# Design review: a minibinder against a bacterial non-canonical purine NTP pyrophosphatase

Target, a bacterial non-canonical purine NTP pyrophosphatase: MKITYVTGNKFKVYTAEKYLNPLGFTIDSIKLDIPEIQADSIEDISVYSANIASKELNKAVLVNDSGLIIPALGDFPGPYSKYVEKTIKEDGILQLMQNQKNRDAYFLEVLVYKELDKEPKVFKSLTKGSISKNKKGTDGWSYDFIFIPEGSDKTLAEYTEDERYKFFDDEAYIKLADYIKKNQ

Starting design, a 67-residue minibinder: GKTAMEFLVKLFGNYKEAAKYIGKIFKIMEEKGLEDSDISKVKEVFEKYKDLPDKIFEAIIEVLEKL

Predicted complex (target, then binder):
Amino acid sequence: MKITYVTGNKFKVYTAEKYLNPLGFTIDSIKLDIPEIQADSIEDISVYSANIASKELNKAVLVNDSGLIIPALGDFPGPYSKYVEKTIKEDGILQLMQNQKNRDAYFLEVLVYKELDKEPKVFKSLTKGSISKNKKGTDGWSYDFIFIPEGSDKTLAEYTEDERYKFFDDEAYIKLADYIKKNQ
Amino acid sequence: GKTAMEFLVKLFGNYKEAAKYIGKIFKIMEEKGLEDSDISKVKEVFEKYKDLPDKIFEAIIEVLEKL
């Protein structure tokens, strides 16, 4: 079964293939220039993108947005995670965290599957961890250098790509696969 | 911009109790747009109320909402 995944991010495609290929799916990735919006939640951003992409391609699509949630900062950066990455980066997050005792954090991943003439279906997963005191590691994306996943004493950036993807919850991908199979 | 975000980090980075409001303040700044004169007004409010932590958040919001 084929899934059209609207993303230009090769890491997102790699992760989707790792979870969905064993479940009988192939990923066909397409990059679209969809206007970015600001919204109160990552879910609202993803639903907007899914609706636009499905209409433009005239077919069912998968989109994904993710973000870093830090309760001590009122869930900031949250839906601003990409904006923060482009401005103050992980160094700015560490500055905001320097006097915080509660270092809990999580990555929220939102998958939206949008079919023509149907309401979008939203699948979420949460990866719990904490914010490190300092940047650590040599390989990764911005927040990977400061995020220590639960069950580890290392940041994501201290792992290889093939090692680090396993810290993320696959539940959203399993539910997506079940939804598509039941509604075919 | 980057200048506004760097300013907020400096303003709230050493102020533990207000850090939970940075997302709300940033949302307002993005919705309103931010100019150099607006940054100066926020700095003045912070300097005036920095020893009154219960009032700083409300004072900054009031300044931002008037822009």

The site on the target combines helices and loops. Its nonpolar and aromatic surface includes Leu73, Phe76, Tyr80, Tyr83, Val84, Ile88 and Leu96, and its polar residues include Gln38, Asp40, Thr87, Gln95, Gln98 and Asn99. The starting binder meets it with helix 1, helix 2 and a short N-terminal loop.

All structures here are computer models, and every effect on binding is predicted from them, with nothing measured. Each variant is made from, and compared with, the baseline, meaning the best design up to that point.

## The binder's N-terminal end and helix 2

E6R reverses a charge on binder helix 1, where Glu6 only grazes target Ile88. The predicted result for binding is a loss relative to the baseline. The variant has no reliable modelled placement on the target, so there are no new contacts to explain the loss. Glu6 stays.

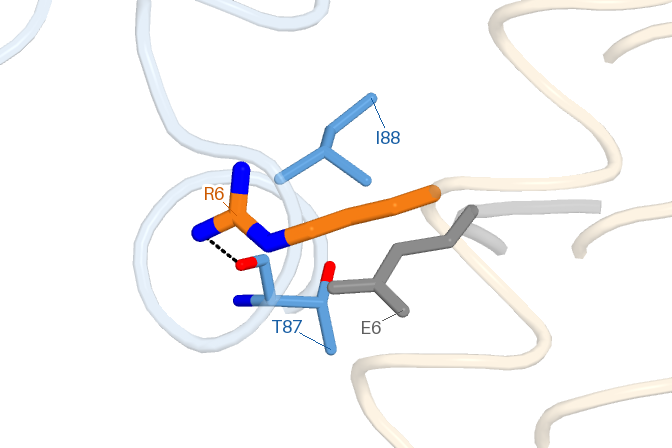
E6R near target Thr87 and Ile88, with the old side chain in gray, the new one in orange and target residues in blue. Only one of the repeated predictions is pictured each time, with dashes for its possible hydrogen bonds; the text follows the consensus of the predictions, so the two can differ.

K2E reverses a charge in the binder's N-terminal loop, where Lys2 rests against target Thr87. With this substitution, binding is expected to decrease relative to the baseline. The bound arrangement becomes uncertain. Glutamate may miss the packing offered by lysine's longer carbon chain, although the charge could matter just as much.

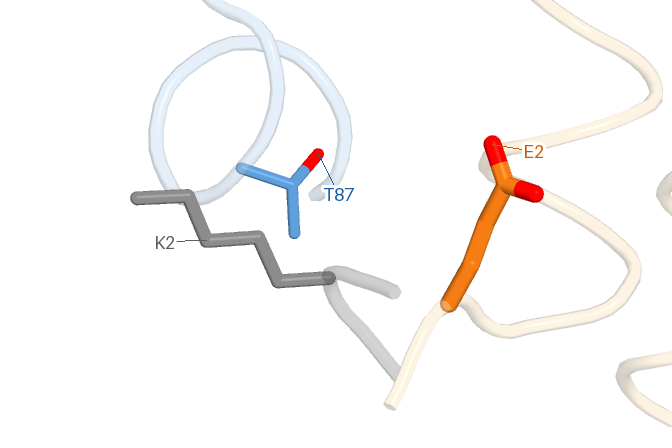
K2E beside target Thr87, with the variant laid onto the earlier design's pose.

G23W puts the largest side chain on binder helix 2, at a glycine in marginal contact with target Phe76 and Tyr80. Carrying it, the binder is predicted to be impaired in binding. No dependable complex emerges. Glycine probably lets the helix lie close to the target's loop, leaving too little room for an indole ring.

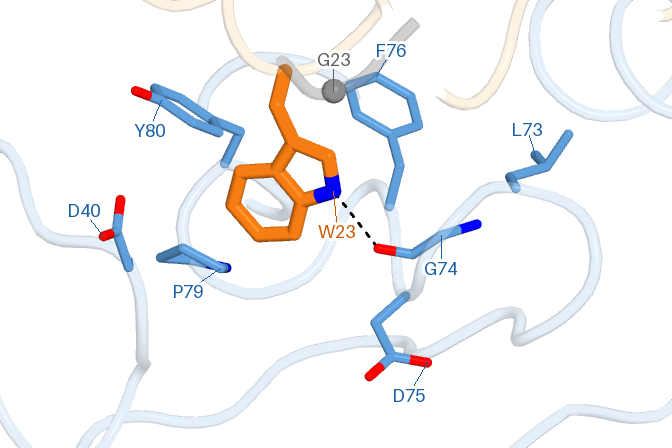
G23W among target residues including Asp40, Leu73, Phe76 and Tyr80.

G1Y replaces the binder's first residue, which makes a backbone hydrogen bond to target Tyr83. Compared with the baseline, it produces looser predicted binding. The model cannot place this variant with confidence. Tyrosine could in principle make the same backbone bond, so the cost may lie in its bulk or reduced flexibility.

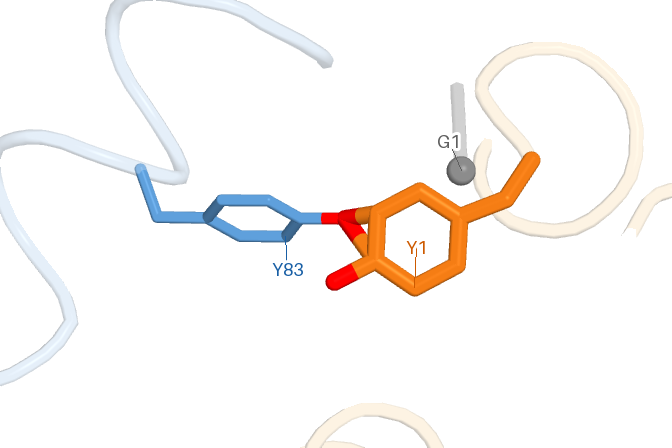
G1Y next to target Tyr83.

K27L removes the charge from binder Lys27, which forms a salt bridge from helix 2 to target Asp40. When binding is examined, the computed result is a loss. No trustworthy pose is available, but leucine cannot form a salt bridge, and a nonpolar group facing a carboxylate is a likely cause.

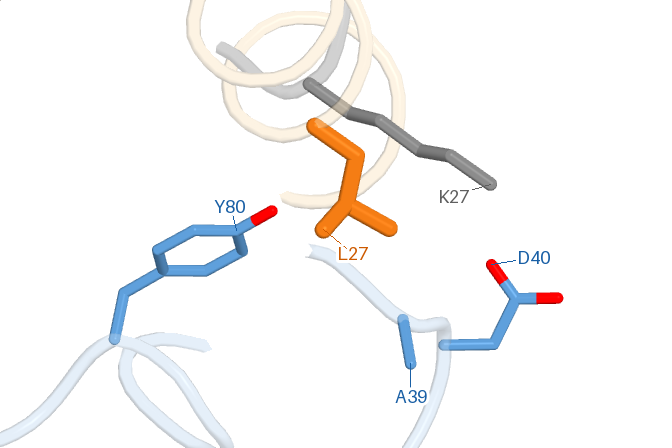
K27L with target Ala39, Asp40 and Tyr80.

## Around target Leu96 and Gln98

V9T adds polarity to binder helix 1, where Val9 sits against target Ile88, Gln95 and Leu96. Binding is expected to stay level with the baseline. Thr9 keeps those partners and adds target Gly92, while binder Lys16 comes to rest on target Asn99. Threonine has nearly valine's size and branched shape, which probably explains the tolerance. The baseline keeps valine.

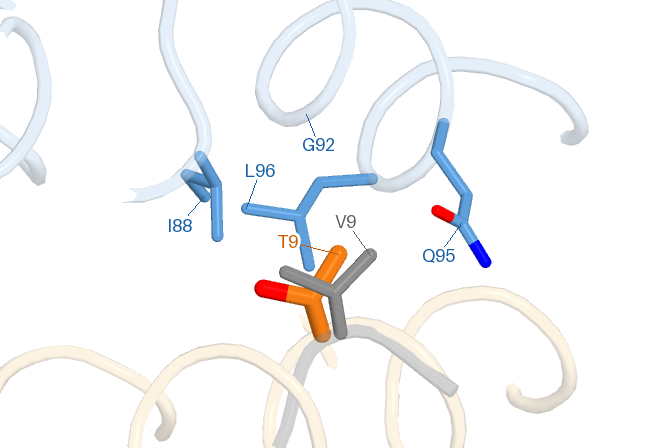
V9T with target Ile88, Gly92, Gln95 and Leu96.

G13V adds a branched side chain near the end of binder helix 1, where Gly13 makes a backbone hydrogen bond to target Gln98. This binder is modelled as impaired in relation to the baseline, and its position on the target is unresolved. Valine may crowd the close approach, or disfavor a backbone conformation that glycine adopts easily.

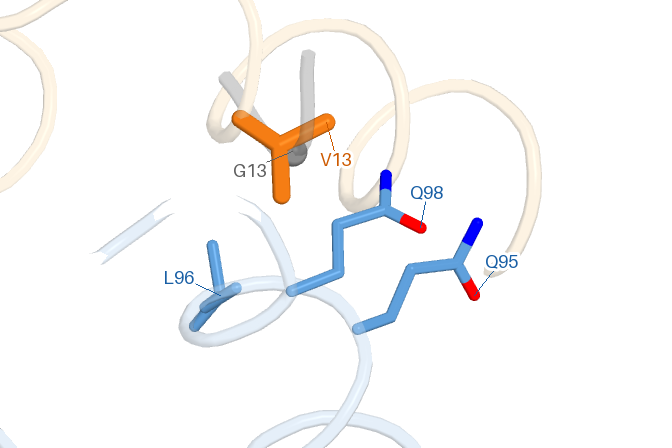
G13V near target Gln95, Leu96 and Gln98.

A19L enlarges a residue on binder helix 2 that lightly brushes target Ala72, Leu73 and Gln100. The substitution produces looser predicted binding, with no convincing docked structure. As at binder position 23, light contact may mark a narrow gap that a larger side chain cannot enter.

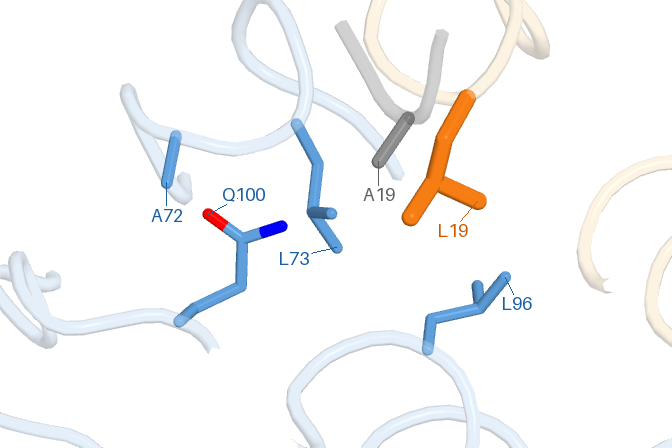
A19L with target Ala72, Leu73, Leu96 and Gln100.

N14Y exchanges binder Asn14, a hydrogen-bond partner of target Gln98, for an aromatic residue. The predicted result is a loss of binding relative to the baseline. The model leaves the complex in doubt, and this variant alone cannot separate the removal of the amide from the addition of a large ring.

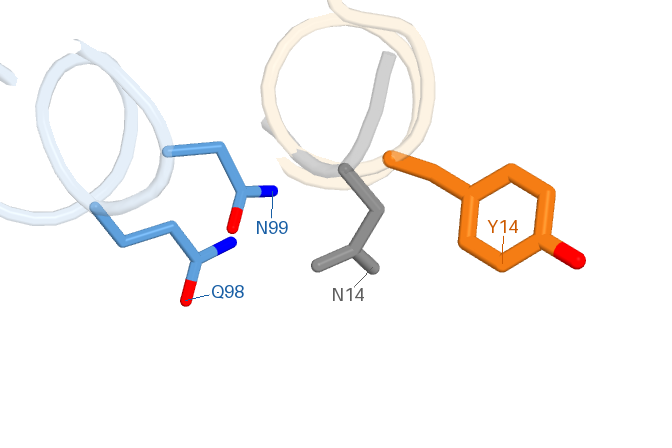
N14Y beside target Gln98 and Asn99.

## Around target Tyr83 and Ile88

E6I makes binder position 6 hydrophobic, replacing the glutamate that skims target Ile88. Binding is expected to decrease, and no credible bound pose shows why. Since both arginine and isoleucine fare worse, glutamate may contribute through its charge or by supporting the binder's own helix.

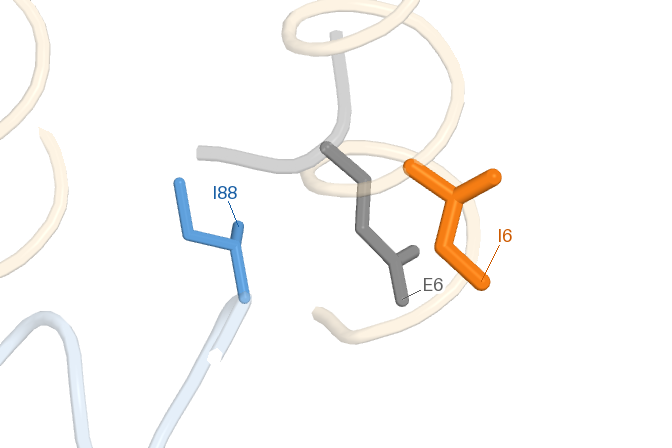
E6I next to target Ile88.

F26K puts a charge on binder helix 2, where Phe26 lies against target Tyr80 and Tyr83. With lysine there, the binder is predicted to be impaired in binding. It finds no well-defined seat on the target. The likely reason is that a flexible, charged chain replaces a broad nonpolar ring, and burying the charge would cost it its surrounding water.

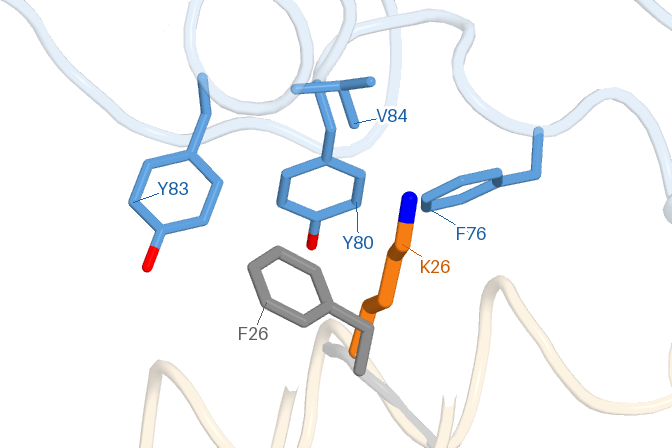
F26K with target Phe76, Tyr80, Tyr83 and Val84, the variant laid onto the earlier design's pose.

M29L changes a methionine farther along binder helix 2 that has no consistent contact with the target. Compared with the baseline, it produces tighter predicted binding. Leu29 packs against target Tyr83 and makes a backbone hydrogen bond to it. Binder Phe26 also reaches target Val84 and Ile88, and binder Phe12 reaches target Leu96.

In exchange, binder Gly1, Lys2 and Met5 lose their respective contacts with target Tyr83, Thr87 and Phe76. Leucine seems to reseat the binder, trading a hold by its N-terminal end for hydrophobic packing along the helices. M29L is carried into the baseline.

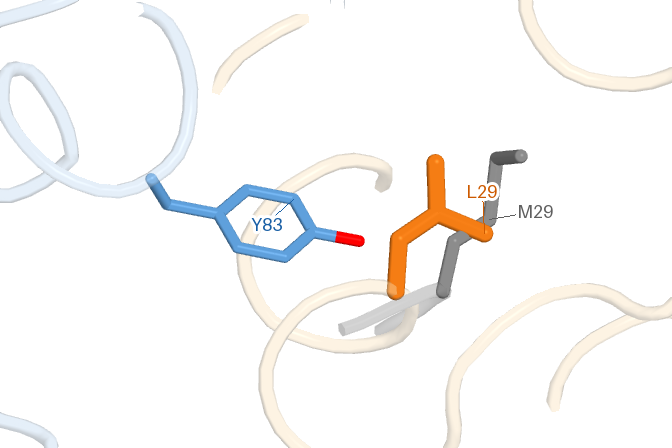
M29L beside target Tyr83, with the old binder laid onto the new pose.

## The contact face of binder helix 1

N14L, made on the M29L baseline, replaces the binder asparagine that hydrogen-bonds to target Gln98. The computed result for binding is parity. Leu14 has no persistent target contact, binder Gly13 loses its backbone bond to target Gln98, and binder Val9 loses touch with target Gly92. The bonds to Gln98 thus appear dispensable here. That points toward the ring as the trouble in N14Y, though the two variants have different baselines. Asn14 stays.

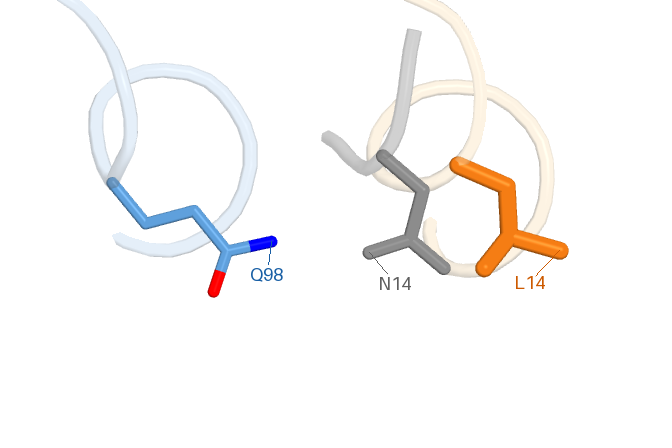
N14L near target Gln98.

M5L puts a branched side chain in place of binder Met5, which leans on target Thr87 and Ile88. Binding is expected to stay level with the baseline. Leu5 holds the first of those contacts and loses the second, suggesting some latitude in how a nonpolar residue fits here. The substitution is not kept.

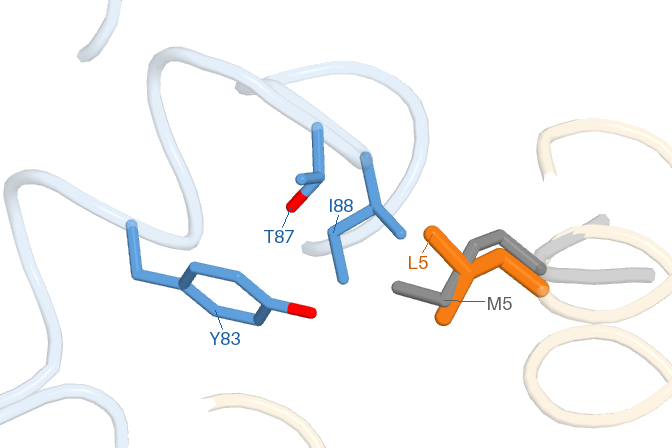
M5L with target Tyr83, Thr87 and Ile88.

V9F enlarges binder Val9, which in this baseline sits among target Ile88, Gly92, Gln95 and Leu96. Carrying phenylalanine, the binder is impaired in predicted binding, and its placement becomes unreliable. Taken with the neutral V9T, this suggests a recess that tolerates a hydroxyl but has no space for a ring.

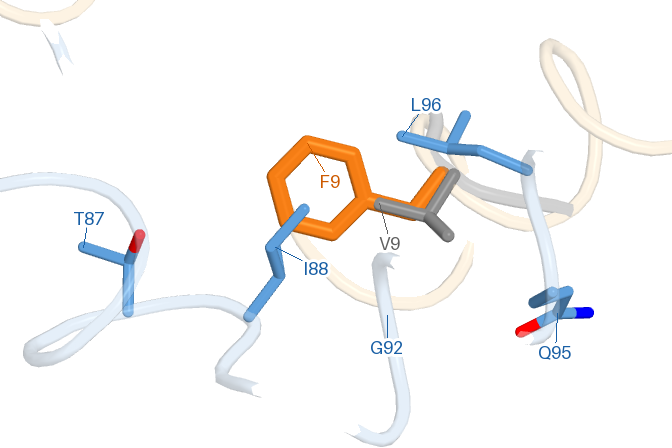
V9F with target Thr87, Ile88, Gly92, Gln95 and Leu96, the variant laid onto the earlier design's pose.

F12L trims binder Phe12, which contacts target Leu96, to a smaller aliphatic residue. It produces far tighter predicted binding than the baseline. Leu12 still meets target Leu96, and binder Ile22 regains a contact with that residue, while binder Met5 loses target Thr87. Removing the ring may let both helices settle around the target leucine, although these modest contact changes do not fully explain so large a gain. F12L joins M29L in the baseline.

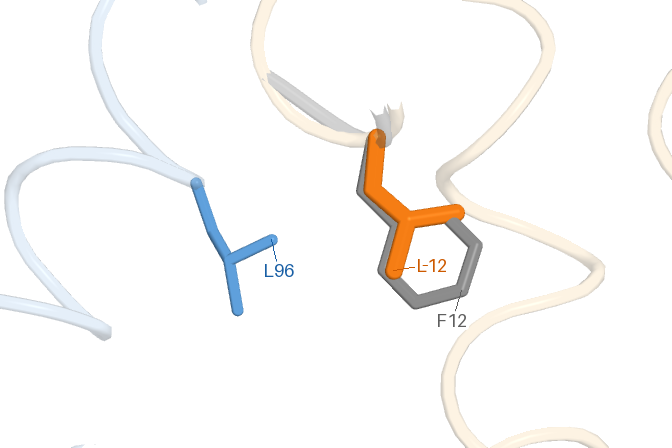
F12L next to target Leu96.

## Binder helix 3 and the edge at target Gln38 and Asp40

I39P introduces proline into binder helix 3, at an isoleucine with no lasting contact with the target. The predicted result is a gain in binding over the baseline. Pro39 makes no steady contact either, but binder Met5 now packs against target Tyr83, Thr87 and Ile88. Binder Lys27 gives up its packing and backbone hydrogen bond with target Gln38, and binder Leu29 loses its backbone bond to target Tyr83.

The effect is presumably indirect. Proline restricts the backbone and may adjust how the helices sit together, but the contacts do not establish a mechanism. I39P is carried forward.

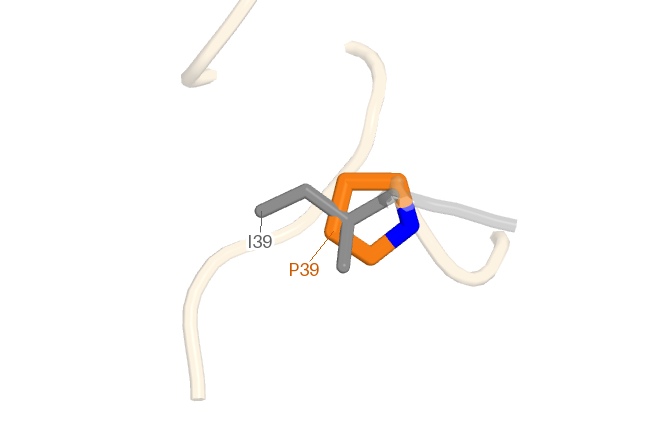
I39P in the binder, with no target residue close enough to be drawn.

K27R keeps the positive charge of binder Lys27, which pairs with target Asp40 and lies against target Tyr80. Binding is expected to remain level with the baseline. Arg27 retains the tyrosine contact and, in place of the salt bridge, gains packing and a backbone hydrogen bond with target Gln38, which binder Glu30 no longer touches. These changes may offset each other. Read alongside K27L, they suggest that a long, positively charged side chain matters more than one particular salt bridge. Lys27 stays.

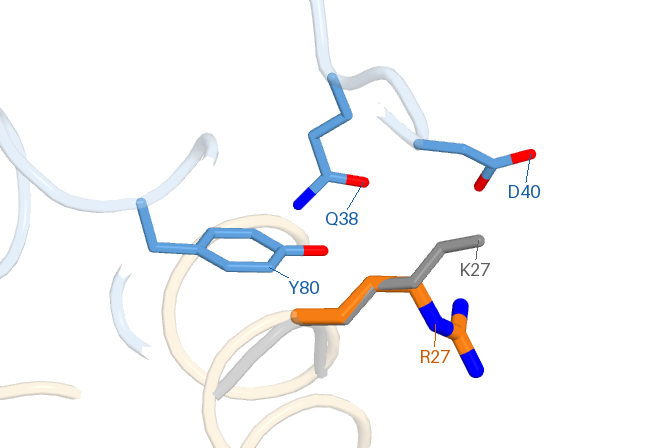
K27R with target Gln38, Asp40 and Tyr80.

## The interface as a whole

The best design overall carries F12L, M29L and I39P. It is predicted to bind far better than the starting design, and its interface is modelled with confidence.

Final design: GKTAMEFLVKLLGNYKEAAKYIGKIFKILEEKGLEDSDPSKVKEVFEKYKDLPDKIFEAIIEVLEKL

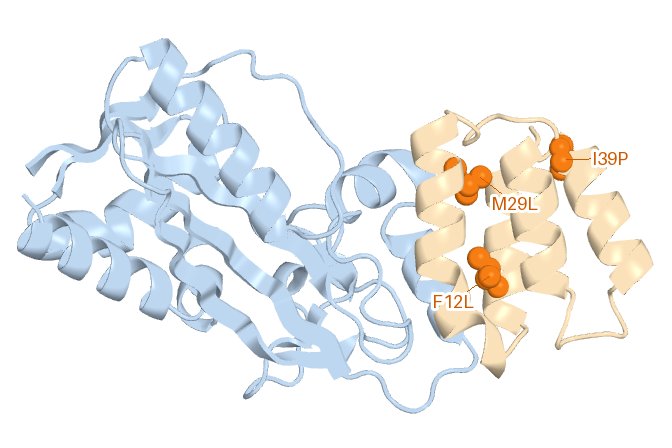
The whole final complex, with the target in pale blue, the binder in pale orange and the side chains that differ from the start as orange spheres.

The predictions favor a closely fitted hydrophobic face built from two binder helices. On helix 1, Met5 covers target Tyr83, Thr87 and Ile88, Val9 fits among target Ile88, Gln95 and Leu96, and Leu12 meets target Leu96. On helix 2, Ala19 and Ile22 share target Leu73, with Ile22 extending to target Phe76 and Leu96, and Phe26 spans target Phe76, Tyr83, Val84 and Ile88. Of the residues tried, the binder does best with methionine or leucine at position 5, valine or threonine at 9, leucine at 12 and phenylalanine at 26. Leucine at 29 and proline at 39 are also favored, perhaps for how they seat this face, since neither is among the final design's steady contacts.

Around that face, the predictions favor a polar rim. Binder position 27 suits lysine or arginine near target Asp40 and Gln38. Binder Gly13 and Asn14 hydrogen-bond to target Asn99 and Gln98 respectively, though leucine is tolerated at 14. Binder Glu30 and Glu35 both contact target Tyr83, but no variant tests their contribution.

The main thing the predictions discourage is added bulk where the binder already approaches the target, as at binder positions 1, 9, 13, 19 and 23, or a tyrosine at 14. They also disfavor lysine at 26, leucine at 27, charge reversal at 2, and arginine or isoleucine at 6. Most of these comparisons come from the starting design, so they may shift with the pose. Overall, the models prefer side chains sized to the available space, with a nonpolar center and charges kept at the edge.